# Designing a minibinder for a RidA family protein

The target is a RidA family protein from an unclassified Haladaptatus.

Target sequence: MKKTVIAPEESDMDSEIIDTTASSLGVVTHHETYREVTLSGLAWPEDDTAPEQVRTLLGFVQMVFDDILDATLDDITHTTFYVRDDALTPVSRTAIHEVRHEFFSLPHFPASTMVGMSNLALPGALVELQIEATIPEDGWDVETVELPEVAE

Starting binder sequence: SSPSMILLLKSAALKAAKNDSEKAERLLRDALSFFAKYAEKTGGEVAFKASDDDMTIYLTPDRREGIVRATTVRSDGTKRVVTQKLKN

This is the structural model for those sequences.
Amino acid sequence: MKKTVIAPEESDMDSEIIDTTASSLGVVTHHETYREVTLSGLAWPEDDTAPEQVRTLLGFVQMVFDDILDATLDDITHTTFYVRDDALTPVSRTAIHEVRHEFFSLPHFPASTMVGMSNLALPGALVELQIEATIPEDGWDVETVELPEVAE
Amino acid sequence: SSPSMILLLKSAALKAAKNDSEKAERLLRDALSFFAKYAEKTGGEVAFKASDDDMTIYLTPDRREGIVRATTVRSDGTKRVVTQKLKN
């Protein structure tokens, strides 16, 4: 089975960011008719609010899928949002939901987890985003299962 | 930004600068826009450098002129500049 490790080239060892322990940017596991992708957790503390940080993170993920992986955001199966407790307010959750609608559309909304945290590793980060995807060679055949009605 | 994002941006810029395809040019411009956003939010012009045996690329935002600049220098001294307008 083939594994592709998305990693910086060794010759990029000249910035303060490289001085931190290098890790893979992501891993692609190759199967006969599809690829599985796990990206490293992403953070963008340069924006002032959690919804803005999410927008930039999803824009970055879109670039990675479109331009590096030859894939689309429709291939994402799960998003995990780790959010600082003080940034995980009802208003911020609503705003983040609205941002997610800028990037995902029916019928391809991924499964999602959003959880509050006391700290994130990168100073200034209000959100860290983890991405998991499955990239089928011939695209998706999507079926939507209707949930049963719930008695009131 | 996380180390993974900065390292990917540098690697993407270097890889894209070696290729003249439309896809490579889009990748370079996308990487430049994230680099410029990083530099703008950190309070100043920040230049990044990425290199391998064949090429060195300098990523330089110029907030005063409202652009980002990718300057490539190959091992034979050949130089190329790509610019993109910043979106504010």

All structures and changes in binding here are computed predictions, not measurements.

## 1. Positions 2, 9 and 37

The starting design is the reference, the best so far. This variant changes S to V at position 2, L to M at 9 and K to Y at 37. Binder S2 hydrogen-bonds to target A43, L9 contacts target F60 and M63, and K37 meets target W44 and T56.

It is a poorer predicted binder. No reliable pose emerges, so the cause is unclear.

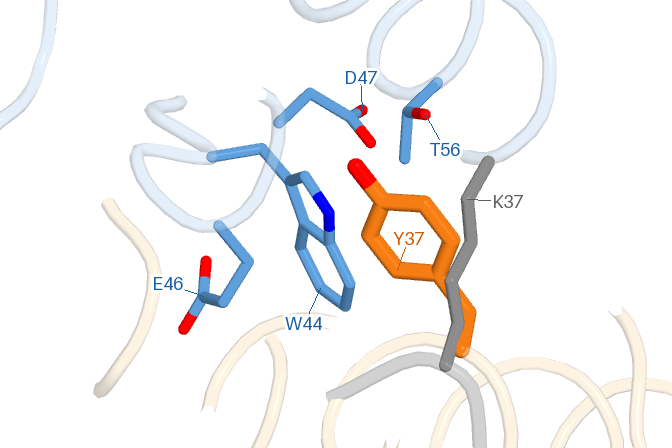
K to Y at 37, overlaid on the reference pose near target W44 and T56, with the old side chain gray, the new orange and target residues blue. These views use one predicted model apiece and draw its polar contacts as dashes; the text counts only contacts that most of the models share.

## 2. Positions 5 and 23

The mutations are M to F at position 5 and K to H at 23. Binder M5, in helix 1, nestles among target L42, A43, W44, L57 and F60; K23 forms a salt bridge with target D70.

Predicted binding is far weaker, and the pose uncertain. A rigid ring may not fit where flexible methionine does, and mostly neutral histidine would poorly replace lysine's charge.

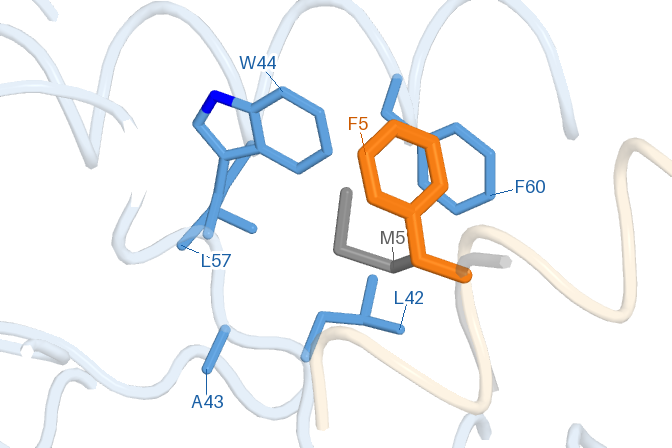
M to F at 5, among target L42, W44, L57 and F60.

## 3. Positions 37, 46 and 51

Next come K to R at position 37, V to K at 46 and S to T at 51. Binder K37 touches target W44 and T56, V46 has no lasting contact, and S51 hydrogen-bonds through its backbone to target S11 and D12.

This better predicted binder becomes the reference. R37 keeps lysine's contacts and adds a salt bridge to target D47, while K46 makes no steady contact and T51 only grazes the target. Arginine's reach may help, but it is not tested alone.

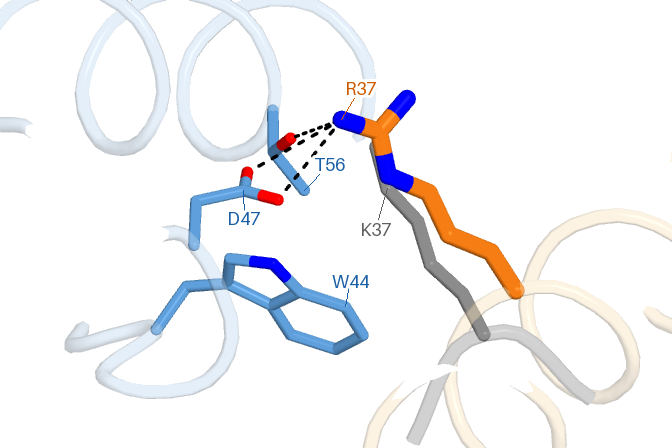
K to R at 37, with target W44, D47 and T56.

## 4. Positions 10 and 34

This variant changes K to E at position 10 and F to N at 34. Binder K10 skims target D12; F34, in helix 2, covers target T56, G59, F60 and M63.

It is predicted to bind far more weakly, without a dependable pose. Asparagine probably leaves a hydrophobic patch uncovered, and glutamate may repel target D12.

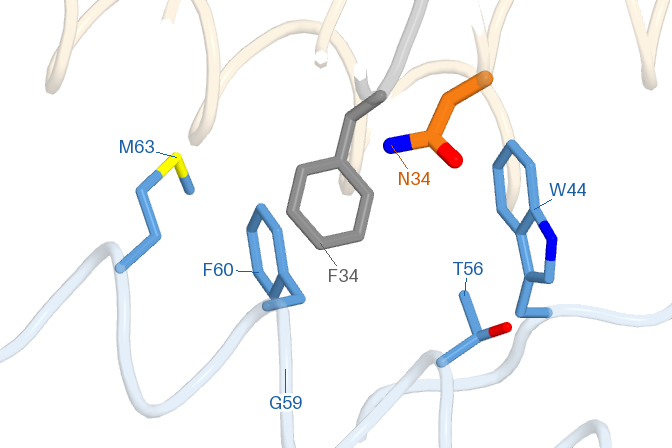
F to N at 34, facing target T56, F60 and M63.

## 5. Positions 2, 7 and 8

The mutations are S to N at position 2 and L to F at both 7 and 8. Binder S2 bonds to target A43, L7 contacts target P8, I17 and L25, and L8 contacts target L25, F60 and V64.

The result is a poorer predicted binder. The pose shifts, and N2 leaves target A43 for L122. F8 reaches further, to target I6, M63 and I68, but the larger rings may displace helix 1.

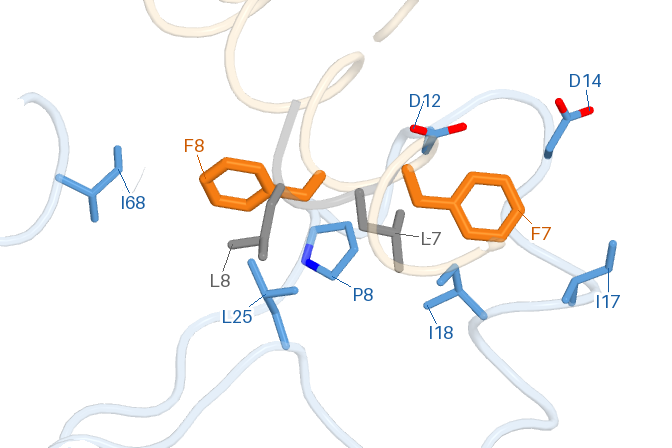
L to F at 7 and 8, near target P8, I17, L25 and I68.

## 6. Position 11

The only mutation is S to E at position 11, where the binder's serine has no stable contact.

The variant is predicted to bind more tightly and becomes the reference. E11 rests against target I68, and binder M5 regains target L42 and A43. Glutamate's methylene groups may supply the packing, and it also favors helices more than serine does.

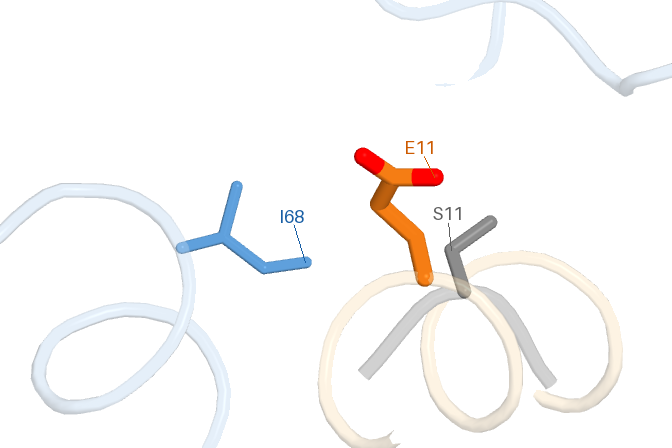
S to E at 11, beside target I68.

## 7. Positions 16 and 52

Here we change A to M at position 16 and D to Y at 52. Binder A16 only brushes target D67, and D52 target E9.

This is a much poorer predicted binder, with no trustworthy pose. Added bulk may matter, but such faint contacts explain little.

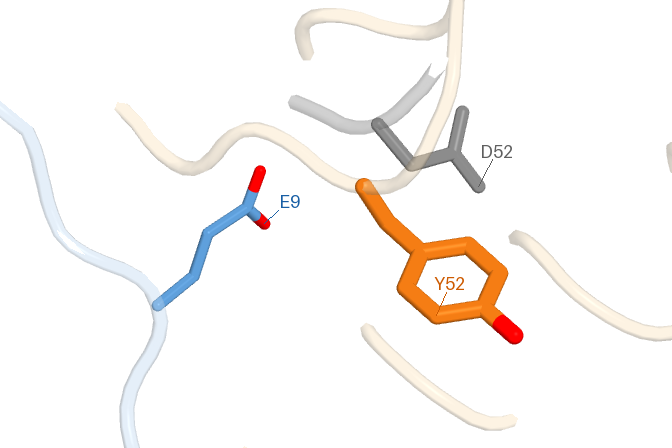
D to Y at 52, overlaid on the reference pose near target E9.

## 8. Positions 11 and 27

The mutations are E to L at position 11 and L to Y at 27. Binder E11 touches target I68, while L27 lies against target D66 and D67.

Predicted binding is much weaker, and the pose unresolved. Tyrosine may crowd the target helix, though the loss of glutamate could also contribute.

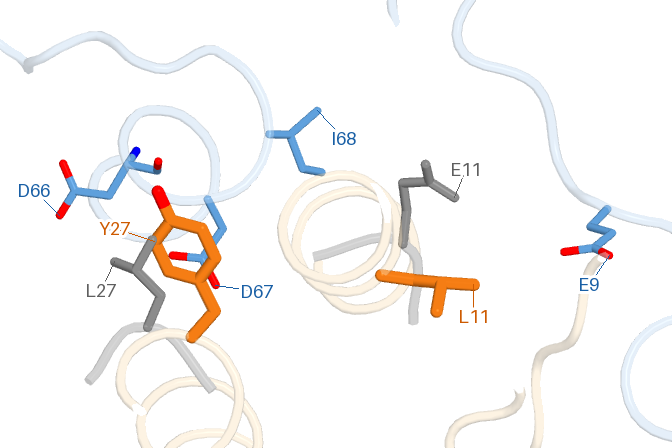
L to Y at 27 and E to L at 11, overlaid on the reference pose near target D66, D67 and I68.

## 9. Positions 7, 47 and 48

This variant changes L to A at position 7, A to R at 47 and F to L at 48. Only binder L7 steadily touches the target, at P8, I17 and L25.

It is a far poorer predicted binder. The pose moves and binder A7 keeps only target L25. Lost packing is plausible, but the other mutations could disturb the binder's fold.

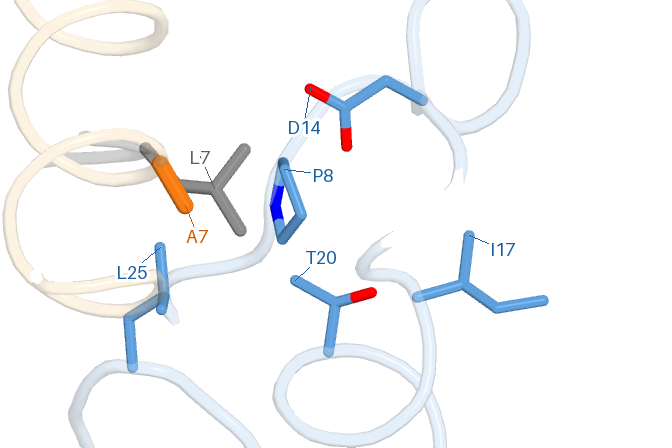
L to A at 7, near target P8, I17 and L25.

## 10. Positions 7 and 49

Now we change L to V at position 7, which contacts target P8, I17 and L25, and K to E at 49, which has no regular partner.

The variant is predicted to bind much more weakly. V7 loses target I17 and the pose shifts. Valine is shorter and less suited to helices, while E49 adds negative charge against an acidic target; either could hurt.

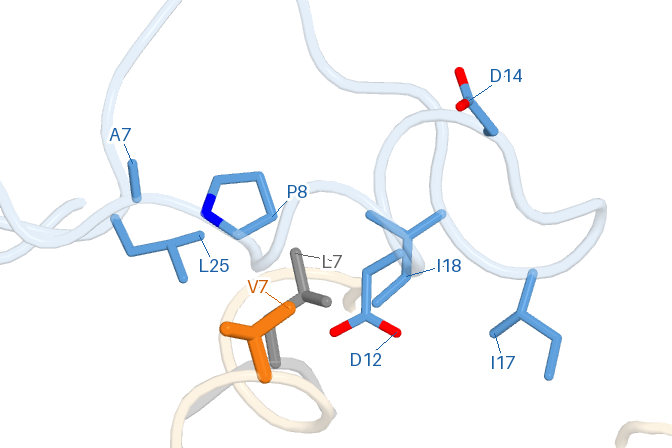
L to V at 7, near target P8, I17 and L25.

## 11. Positions 3 and 27

The mutations are P to Q at position 3 and L to Y at 27. Binder P3 grazes target T21, and L27 contacts target D66 and D67.

Predicted binding is far weaker, with no reliable pose. Both variants carrying Y27 behave this way, which casts suspicion on tyrosine without isolating it.

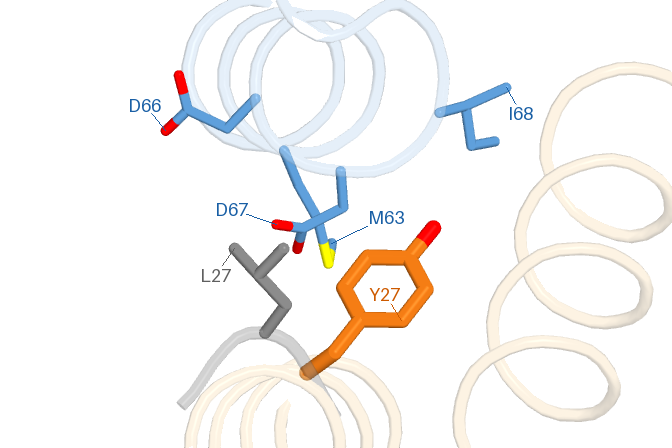
L to Y at 27, beside target D66 and D67.

## 12. Position 2

We change S to A at position 2, just before helix 1. Binder S2 hydrogen-bonds to the backbone of target A43 through both its backbone and its hydroxyl.

The variant is a much poorer predicted binder. Both bonds vanish, and binder S1 loses target W44 and E46. The hydroxyl probably pins the binder's N-terminus to this loop.

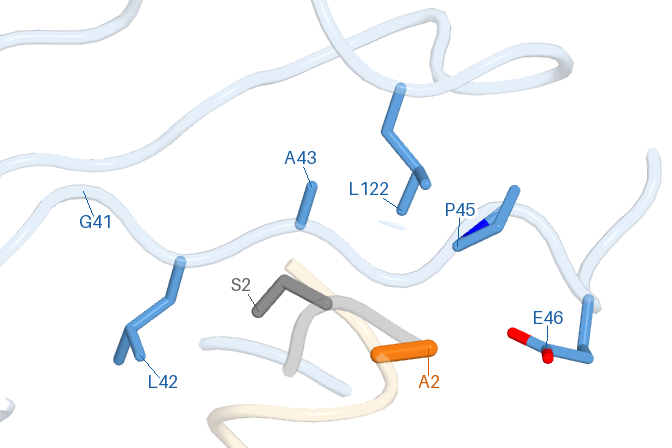
S to A at 2, near target A43, P45 and E46.

## 13. Position 47

The mutation is A to R at position 47, a binder loop site with no steady target contact.

It is predicted to bind far more weakly. R47 finds no lasting partner either, so the contacts offer little explanation. This mutation alone could account for the outcome of variant 9.

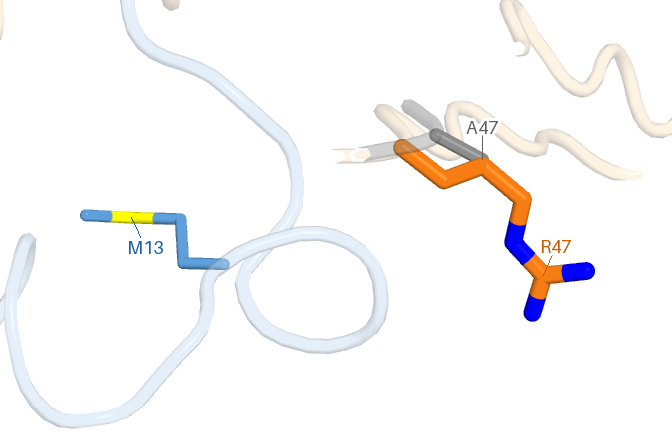
A to R at 47, with target M13.

## 14. Position 30

We change D to N at position 30, in helix 2, where the binder's aspartate sits near the like-charged target D66.

This is a poorer predicted binder. N30 removes the repulsion and touches target M63, so the contacts do not explain the decline.

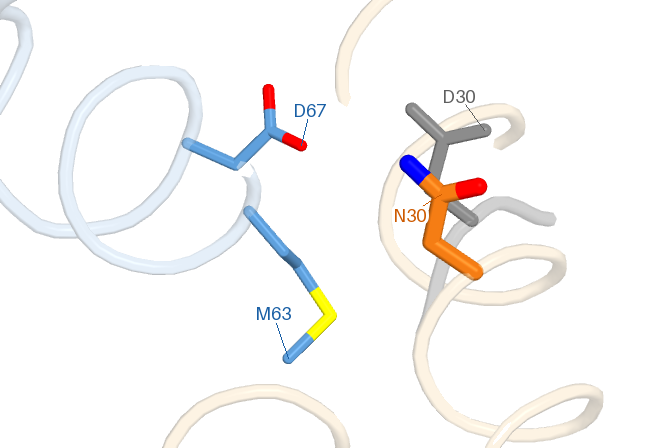
D to N at 30, near target M63 and D67.

## 15. Positions 8, 48 and 49

The mutations are L to V at position 8, F to M at 48 and K to H at 49. Only binder L8 has steady contacts, with target L25, F60 and V64.

Predicted binding is much weaker. V8 loses target V64, and binder E11 and A12 lose target I68. Valine may underfill the site, although the two strand mutations could contribute.

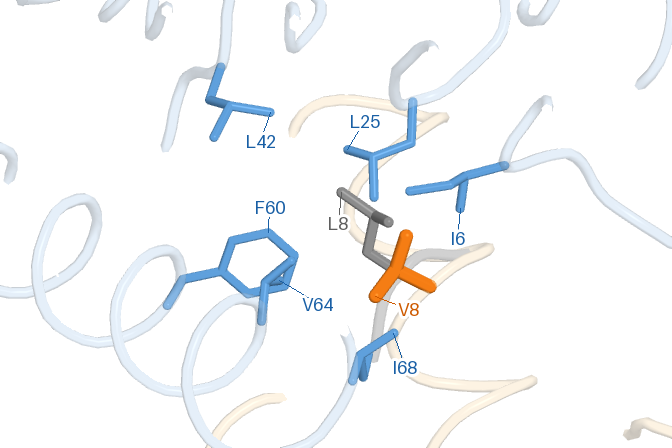
L to V at 8, near target L25, F60 and V64.

## 16. Positions 4 and 30

This variant changes S to A at position 4 and D to N at 30. Binder S4 lightly touches target L25, S40, G41 and L42; D30 lies near target D66.

It is a better predicted binder and becomes the reference. A4 still makes only light contact, but N30 now hydrogen-bonds to target D66 and D67 besides touching M63. Since N30 alone is unfavorable, A4 makes the difference, perhaps by stabilizing helix 1 so that N30 settles into place. A4 is not tested alone.

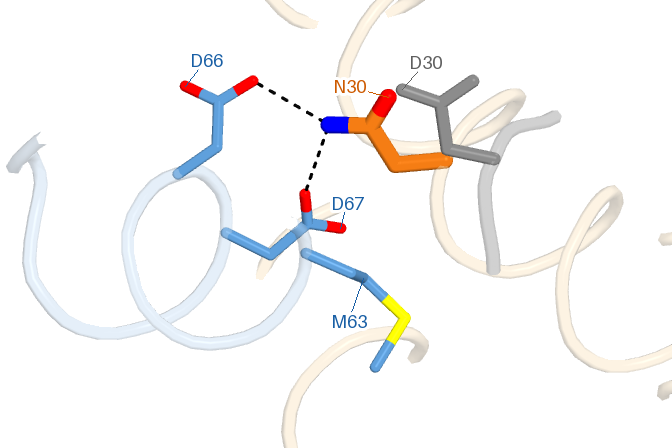
D to N at 30, with target M63, D66 and D67.

## 17. Position 42

We change T to N at position 42, in helix 2, where the binder's threonine skims target E46.

The variant is predicted to bind far more weakly. N42 gains a hydrogen bond to target E46, while binder L8 loses target V64 and L9 trades target M63 for F60. The new bond may come at the cost of packing elsewhere.

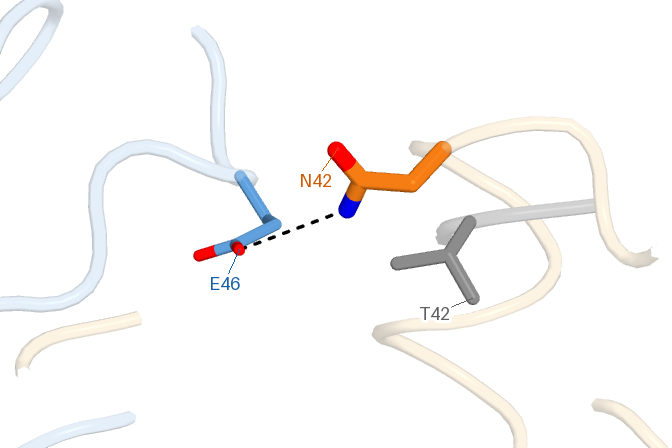
T to N at 42, beside target E46.

## What the target wants

Variant 16 is the best design, a far better predicted binder than the start. It carries A4, E11, N30, R37, K46 and T51.

Final binder sequence: SSPAMILLLKEAALKAAKNDSEKAERLLRNALSFFARYAEKTGGEKAFKATDDDMTIYLTPDRREGIVRATTVRSDGTKRVVTQKLKN

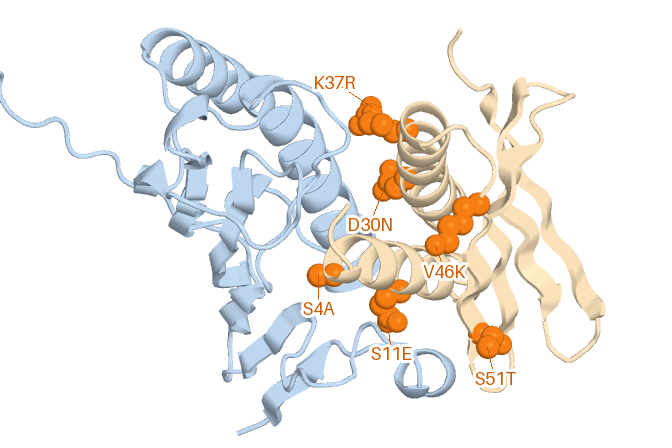
The final complex, with the target pale blue, the binder pale orange and mutated side chains as orange spheres.

The predictions favor a hydrophobic center, with binder M5, L7, L8 and F34 covering target I17, L25, W44, L57 and F60. Variants that resize these side chains all fare worse, though always alongside other mutations.

At the edges, the clearest preferences are for serine at binder position 2, bonded to target A43, and glutamate at 11, against target I68. Binder K10, K23, R26 and K41 supply positive charges for target D12, D70, D66 and D47, respectively. Asparagine at 30 suits target D66 and D67 when accompanied by alanine at 4.

The predictions disfavor alanine at binder position 2, asparagine at 42, arginine at 47 and probably tyrosine at 27. An added contact is a poor guide unless the rest of the interface stays in place.